Design of a helical minibinder against a LysR-family regulatory protein

The surface covered by this binder is largely a greasy patch on a helical protein, made of leucine, isoleucine, valine, phenylalanine and tryptophan side chains, with charged and polar residues among them. The target is a helix-turn-helix regulatory protein of the LysR family from Qipengyuania nanhaisediminis, possibly one domain of the full sequence. LysR-type proteins are bacterial transcription regulators that bind DNA. The structures and outcomes described here all come from computation; none has been measured.

Target sequence: MSKKRMETLRLIQLSAFVAAAEKGSVTEAARELGVHRSNVSRYIMDLEDWLSRPLTTDDVPLELTVYGRQFLPIAQQVIELLNDARASLPAAGQ

The binder is an 83-residue minibinder.

Starting design: DEDAREEAERVYREVLDLAKGNEPIAVIFALLVDAIRGEDDDDDFIDEEVVLAALKSLARRIRGDPELYRLLERFIRVVEESQ

Predicted starting complex, target first:
């Protein structure tokens, strides 16, 4: 279980955290991603498990931990790099 | 090739140790490792070719860190040989 969580990082987990942080709202992130709010919360928890550090508090409105504020630009950079890479590939005509 | 997978995991752990001050590299490596393992049941699949292209783009930004750059090149070679 914990060993699997340490090795399994999924793009949706990053996307869920970034959307929630940018919107300041799990509800708005869920709307943007087209999933239920509970899925967003789970994706963020799985990402926290992978990092072994909390990113958000359980507060409403959404608040980031100190590490969450440090990780956010990193997550944004990764998503940007993946988007740019996808656009630069010959088969990326969508 | 299980030997190639074992080598990829060794390089992954080495990159994590060296990338403490450069977490974007660690995150991208983690995504690439997941893509290489090919768990076909996941609908949130990232194209291995996209992740590799992103890693190569990031490597251009870290040319000033030769130890990390060499590890990235080694990892890229392992991925390309496993195809």
């Amino acid at each position: 279980m914990s060993k699997k969580r340490m090795e399994t990082l999924r793009l949706i987990q990053l996307s869920a955290f970034v959307a929630a942080a940018e919107k300041g709202s799990v509800t708005e992130a869920a709307r943007e991603l087209g999933v239920h709010r509970s899925n967003v919360s789970r994706y963020i928890m799985d990402l926290e498990d992978w990092l072994s550090r909390p990113l958000t508090t359980d507060d409403v409105p959404l608040e980031l931990t100190v590490y969450g504020r440090q990780f956010l630009p990193i997550a944004q950079q990764v998503i940007e790099l993946l988007n740019d890479a996808r656009a630069s590939l010959p088969a990326a005509g969508q | 090739d299980e030997d190639a997978r074992e080598e990829a995991e060794r390089v992954y752990r080495e990159v994590l140790d060296l990338a403490k001050g450069n977490e974007p590299i660690a995150v991208i490596f983690a995504l690439l490792v997941d893509a290489i393992r090919g768990e076909d049941d996941d609908d949130d699949f990232i194209d291995e070719e996209v992740v590799l292209a992103a890693l190569k783009s990031l490597a251009r930004r870290i040319r000033g860190d030769p130890e990390l750059y060499r590890l990235l090149e080694r990892f890229i070679r392992v991925v390309e040989e496993s195809q």

In the starting model, helix 2 of the binder covered the middle of the patch. Its Val27 and Ala30 lay against target Trp50, with Val27 also meeting Phe71, while Pro24 met Ile74, Ile28 met Val78, and Leu31 touched Leu9, Arg10, Leu14 and Val78. In the loop that follows, binder Asp44 formed a salt bridge with target Arg10 and hydrogen bonds to the backbone of Leu11 and Ile12, and Ile46 sat on Leu11. Helix 3 of the binder ran along target Leu81, Ala85, Arg86 and Leu89 through Val50, Ala54 and Arg61, with Glu49 against Leu89. This was the first working design, the one against which edits were compared.

The first mutant was Tyr12→Ala/Glu23→Pro, in helix 1 and near the start of helix 2 of the binder. It was predicted to bind about as tightly as the working design, which therefore stayed unchanged. Tyr12 had only grazed target Trp50 and Ala12 lost even that, while residue 23 had no steady contact before or after. An aromatic ring with so slight a contact probably had little to lose.

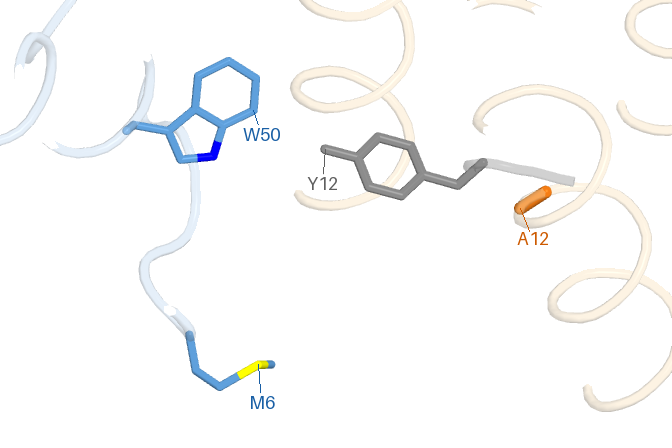
Close-up of Tyr12→Ala with target residues Met6 and Trp50; the old side chain is gray, the new one orange and the target's residues blue. In every panel, a dashed line is a polar contact in that particular model; the text counts only contacts that most of the models share.

Next came Leu31→Ile/Ala35→Leu, two edits in binder helix 2. This mutant was predicted to bind more tightly and became the working design. Ile31 kept Leu9 and Val78 of the target, gave up Arg10 and Leu14, and gained Trp50 and Phe71. Leu35 reached target Leu9 and Arg10, where Ala35 had touched nothing steadily, and nearby binder Asp34 gained a hydrogen bond to Trp50. The added nonpolar contact probably helped, though the pair does not show which edit mattered more.

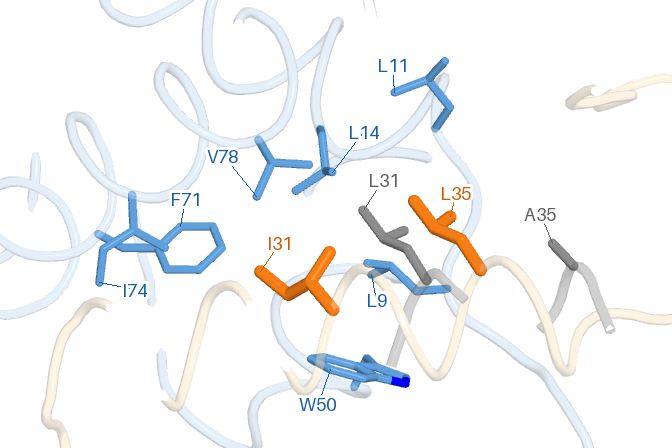
Close-up of Leu31→Ile and Ala35→Leu, with the old binder laid onto the new pose and target residues Leu9, Leu11, Leu14, Trp50, Phe71, Ile74 and Val78.

The mutant Asp47→His/Ala53→Arg changed the loop and helix 3 of the binder. Its predicted binding was essentially level with that of the working design, and it was not adopted. Residue 47 touched nothing steadily in either form. Arg53 made far more contact than Ala53, which had only brushed target Ala85: it lay on Ala85 and Leu89 and formed a hydrogen bond to Ser88. Binder Val50, however, lost Leu82 and Leu89, which may have offset the gain.

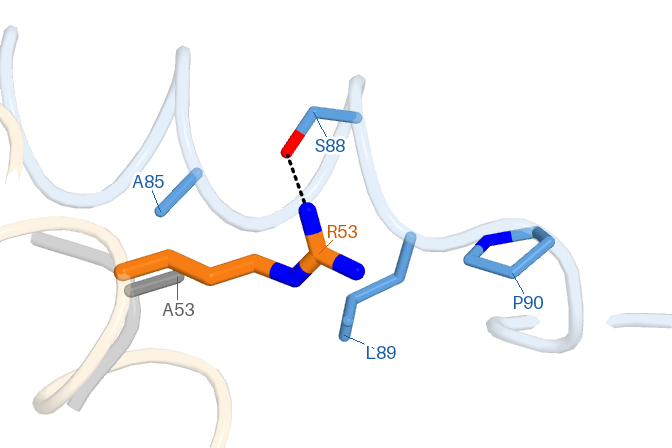
Close-up of Ala53→Arg with target residues Ala85, Ser88, Leu89 and Pro90.

Leu35→Asp/Asp47→Lys put an acid into helix 2 of the binder and a base into its loop. The mutant was predicted to bind far more weakly, so the working design was kept. Asp35 lost Leu35's contacts with target Leu9 and Arg10, and the binder shifted on the surface. Asp34 lost its hydrogen bond to Trp50, and Asp44 its bond to the backbone of Leu11. A charged side chain probably suits this nonpolar site badly, even with an arginine nearby, although Lys47 changed at the same time.

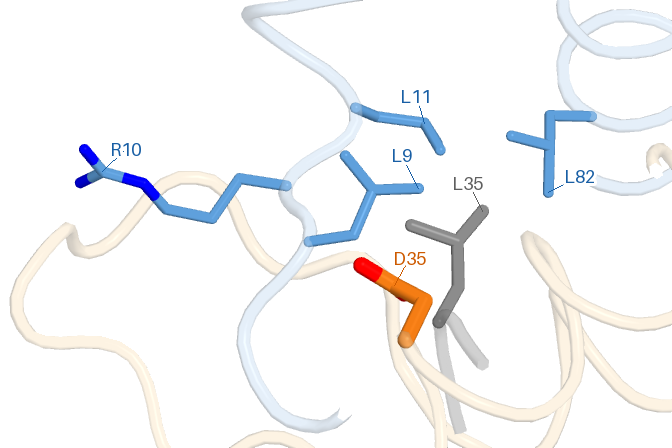
Close-up of Leu35→Asp with target residues Leu9, Arg10, Leu11 and Leu82.

In the mutant Tyr12→Glu, helix 1 of the binder was edited alone. No real change in binding was predicted, and the edit was left out. Glu12 lacked the faint contact that Tyr12 made with target Trp50. As with alanine, losing so small a contact seems to have cost little.

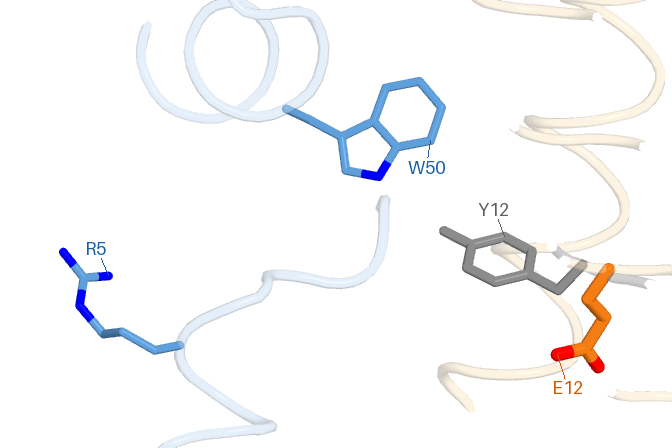
Close-up of Tyr12→Glu with target residues Arg5 and Trp50.

Tyr12→Gln/Asp41→Leu combined the same helix 1 position with a loop residue of the binder. The prediction was again a near tie, and the working design stood. Gln12 made no steady contact, and Leu41 lost the light touch that Asp41 had on target Arg10. Both side chains were probably too marginal to the interface for their chemistry to count for much.

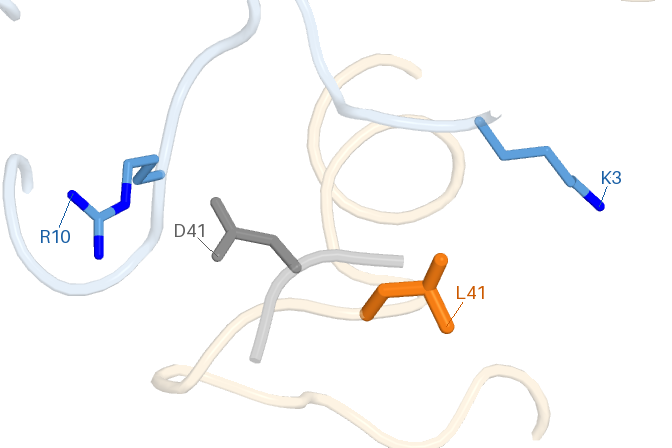
Close-up of Asp41→Leu with target residues Lys3 and Arg10.

The mutant Val27→Ile/Ala30→Lys returned to helix 2 of the binder, at the part facing target Ile74 and Trp50. It was predicted to bind more tightly, and both edits were carried forward. Ile27 still sat on Ile74, and Lys30, like Ala30, only grazed Trp50. Elsewhere, binder Arg61 gained a salt bridge with target Glu80 while Val50 lost Leu82. The larger nonpolar side chain at 27 may have filled its site better, but the edits were not separated and the contacts explain the gain only in part.

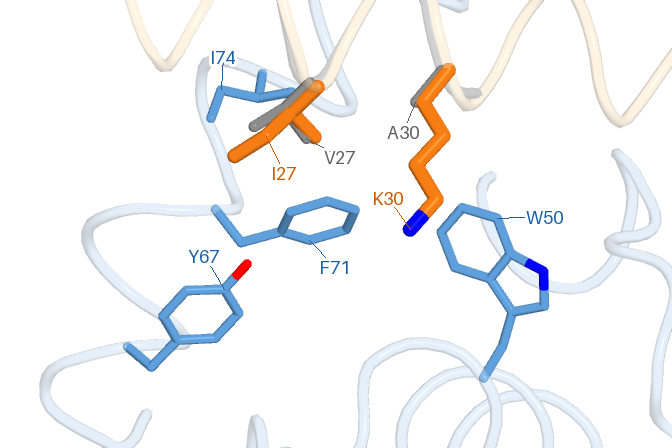
Close-up of Val27→Ile and Ala30→Lys with target residues Trp50, Tyr67, Phe71 and Ile74.

Arg37→Gln, at the end of binder helix 2, removed a positive charge. Predicted binding stayed about the same, so Arg37 was retained. Both side chains barely reached target Thr8, and binder Ile27 picked up contact with Phe71. The charge was probably not doing much at so thin a contact.

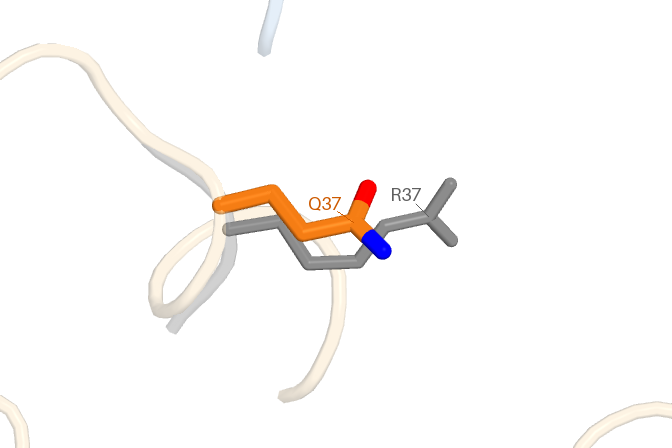
Close-up of Arg37→Gln, with no target residue close enough to be drawn.

Asp44→Leu/Val51→Trp altered a loop residue and a helix 3 residue of the binder. The mutant came out about equal to the working design in predicted binding and was not taken up. Yet Leu44 lost Asp44's hydrogen bonds to the backbone of target Leu11 and Ile12 as well as its packing on Ile12. Trp51 lost Val51's faint touch on Leu82, and binder Asp34 lost a hydrogen bond to the backbone of Leu9. The contacts do not explain why so many losses left the prediction level.

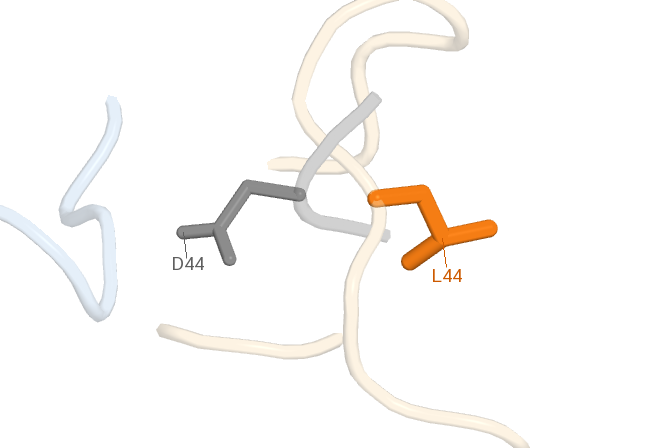
Close-up of Asp44→Leu, with the old binder laid onto the new pose and no target residue close enough to be drawn.

With Ser57→Gly, a small polar residue in helix 3 of the binder lost its side chain. This mutant was predicted to bind more tightly, and Gly57 entered the working design. Residue 57 only skimmed target Leu81 both before and after. The contacts offer no reason for the gain, which is surprising because glycine usually makes a helix less stable.

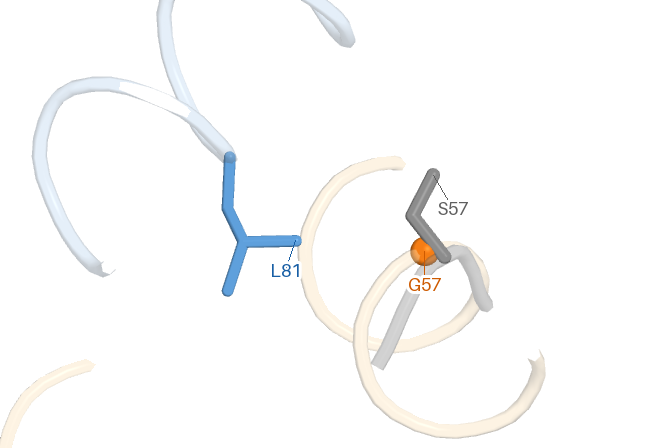
Close-up of Ser57→Gly with target residue Leu81.

Leu35→Ala/Glu49→Arg shortened a side chain in helix 2 and reversed a charge in helix 3 of the binder. Weaker binding was predicted, and the working design was kept. Ala35 lost the contact that Leu35 had with target Arg10, whereas residue 49 merely brushed Leu89 in both forms. The loss of nonpolar bulk at 35 is the likelier cause, though Arg49 cannot be excluded.

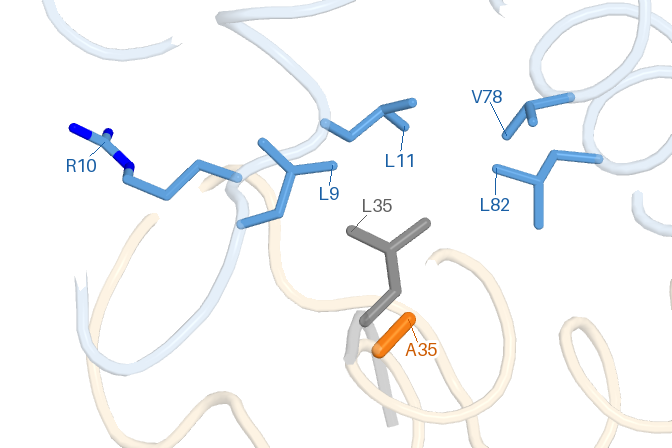
Close-up of Leu35→Ala with target residues Leu9, Arg10, Leu11, Val78 and Leu82.

In Leu32→Met/Arg61→Phe, one nonpolar residue replaced another in binder helix 2, and an aromatic ring replaced a charge in helix 3. The mutant was predicted to bind more weakly and was set aside. Met32 actually touched more of the target, adding Val78 and Leu81 to Leu82. Phe61, by contrast, lost the salt bridge with Glu80, the hydrogen bond to Gln77 and the packing on Leu81. Losing a positive charge opposite a glutamate probably hurt, although the two edits were tested only together.

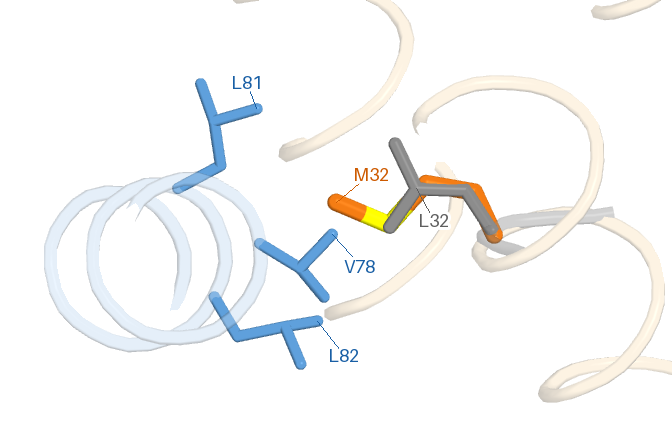
Close-up of Leu32→Met with target residues Val78, Leu81 and Leu82.

Ile27→Met/Ile28→Ala changed neighboring residues in helix 2 of the binder. Predicted binding hardly differed, and the working design remained in place. Met27 spread over target Trp50, Leu51, Phe71 and Ile74, where Ile27 had met only Ile74. Ala28 kept no more than light touches on Ile74, Gln77 and Val78. The longer side chain may have made up for the shorter one.

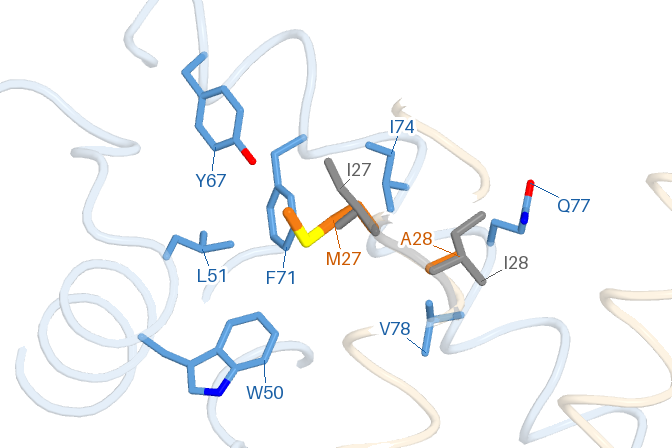
Close-up of Ile27→Met and Ile28→Ala with target residues Trp50, Leu51, Tyr67, Phe71, Ile74, Gln77 and Val78.

Leu35→Met/Gly57→Ile placed a flexible nonpolar residue in helix 2 and a bulky one in helix 3 of the binder. The result was another predicted tie, and neither edit was kept. Met35 exchanged Arg10 for target Leu11 and Leu82, and Ile57 covered Leu81, Asp84 and Ala85. Binder Arg61 gained a salt bridge with Asp84 but lost its hydrogen bond to Gln77. Methionine, being nonpolar and similar in size to leucine, probably serves position 35 adequately; the extra contacts brought no predicted gain.

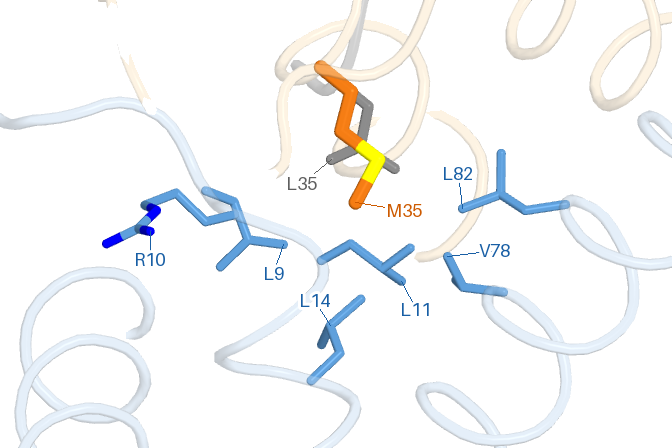
Close-up of Leu35→Met with target residues Leu9, Arg10, Leu11, Leu14, Val78 and Leu82.

Ile27→Ser/Leu32→Thr made two nonpolar positions in binder helix 2 smaller and more polar. This mutant was predicted to bind more weakly, so it was dropped. Ser27 still touched target Ile74, but Thr32 lost Leu82 and only grazed Val78. Binder Lys30 lost its packing on Trp50, and Asp34 lost Thr8 and the backbone of Leu9, despite new contacts from Ile28 and Leu35. Hydroxyl groups are probably a poor match for this greasy surface, but the share of each edit is unknown.

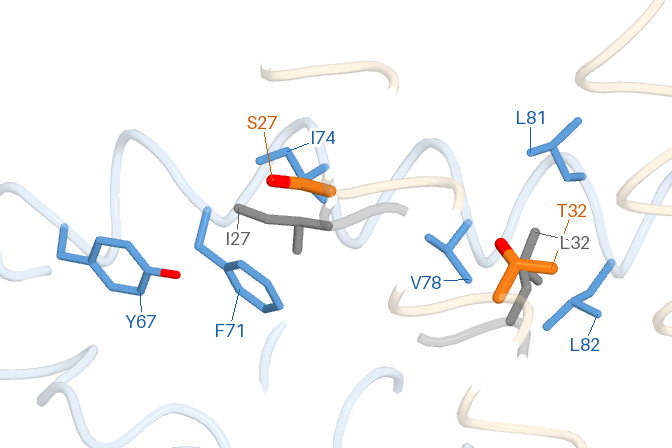
Close-up of Ile27→Ser and Leu32→Thr with target residues Tyr67, Phe71, Ile74, Val78, Leu81 and Leu82.

Ile31→Val/Asp41→Glu trimmed one carbon from a helix 2 residue of the binder and added one to a loop residue. Weaker binding was predicted, and the working design did not change. Val31 held on to target Leu9, Trp50 and Val78 but lost Phe71, while residue 41 made no steady contact in either form. Valine's smaller size probably accounts for at least part of the loss.

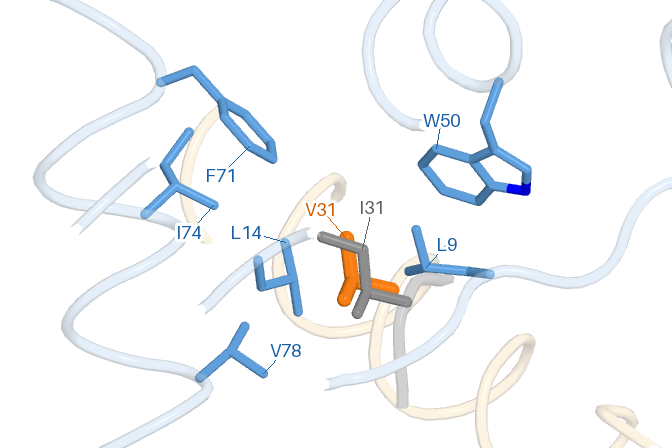
Close-up of Ile31→Val with target residues Leu9, Leu14, Trp50, Phe71, Ile74 and Val78.

The best design overall was therefore the one that carried Val27→Ile, Ala30→Lys, Leu31→Ile, Ala35→Leu and Ser57→Gly. It was predicted to bind far more tightly than the starting design, and the model was confident of its interface.

Final design: DEDAREEAERVYREVLDLAKGNEPIAIIFKILVDLIRGEDDDDDFIDEEVVLAALKGLARRIRGDPELYRLLERFIRVVEESQ

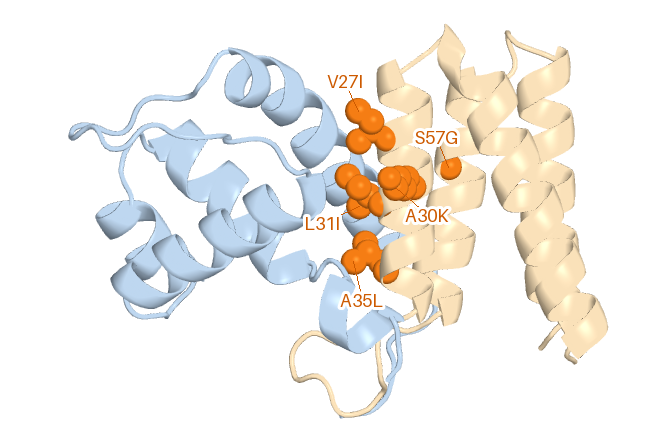
The whole final complex, with the target pale blue, the binder pale orange and the side chains that differ from the start shown as orange spheres.

What this target wants from a binder, as far as the predictions go, is a nonpolar helix over the patch formed by its Leu9, Trp50, Phe71, Ile74, Val78 and Leu82. Binder position 31 carries much of that contact, and the predictions favor isoleucine there over the smaller valine. Position 35 needs nonpolar bulk: leucine did well, methionine held level, and alanine and especially aspartate appeared in weaker mutants, though always alongside a second edit. Position 27 accepts isoleucine or methionine. Leucine remains the safest choice at 32, since methionine and threonine were each tried only within weaker pairs.

Around the patch, polar groups seem useful where they have a partner. Arginine at 61 can pair with target Glu80 and Gln77, and aspartate at 34 can bond to Trp50 and the backbone of Leu9. Aspartate at 44 bonds to the target's loop backbone, yet its replacement in a double mutant cost nothing in the prediction. Glycine at 57 was favored over serine for reasons the contacts do not reveal. Positions 12, 37 and 41 touch the target too lightly to offer much. The predictions advise against placing charge or small polar groups in the greasy center, and against counting contacts alone, since several mutants gained contacts without any predicted gain in binding.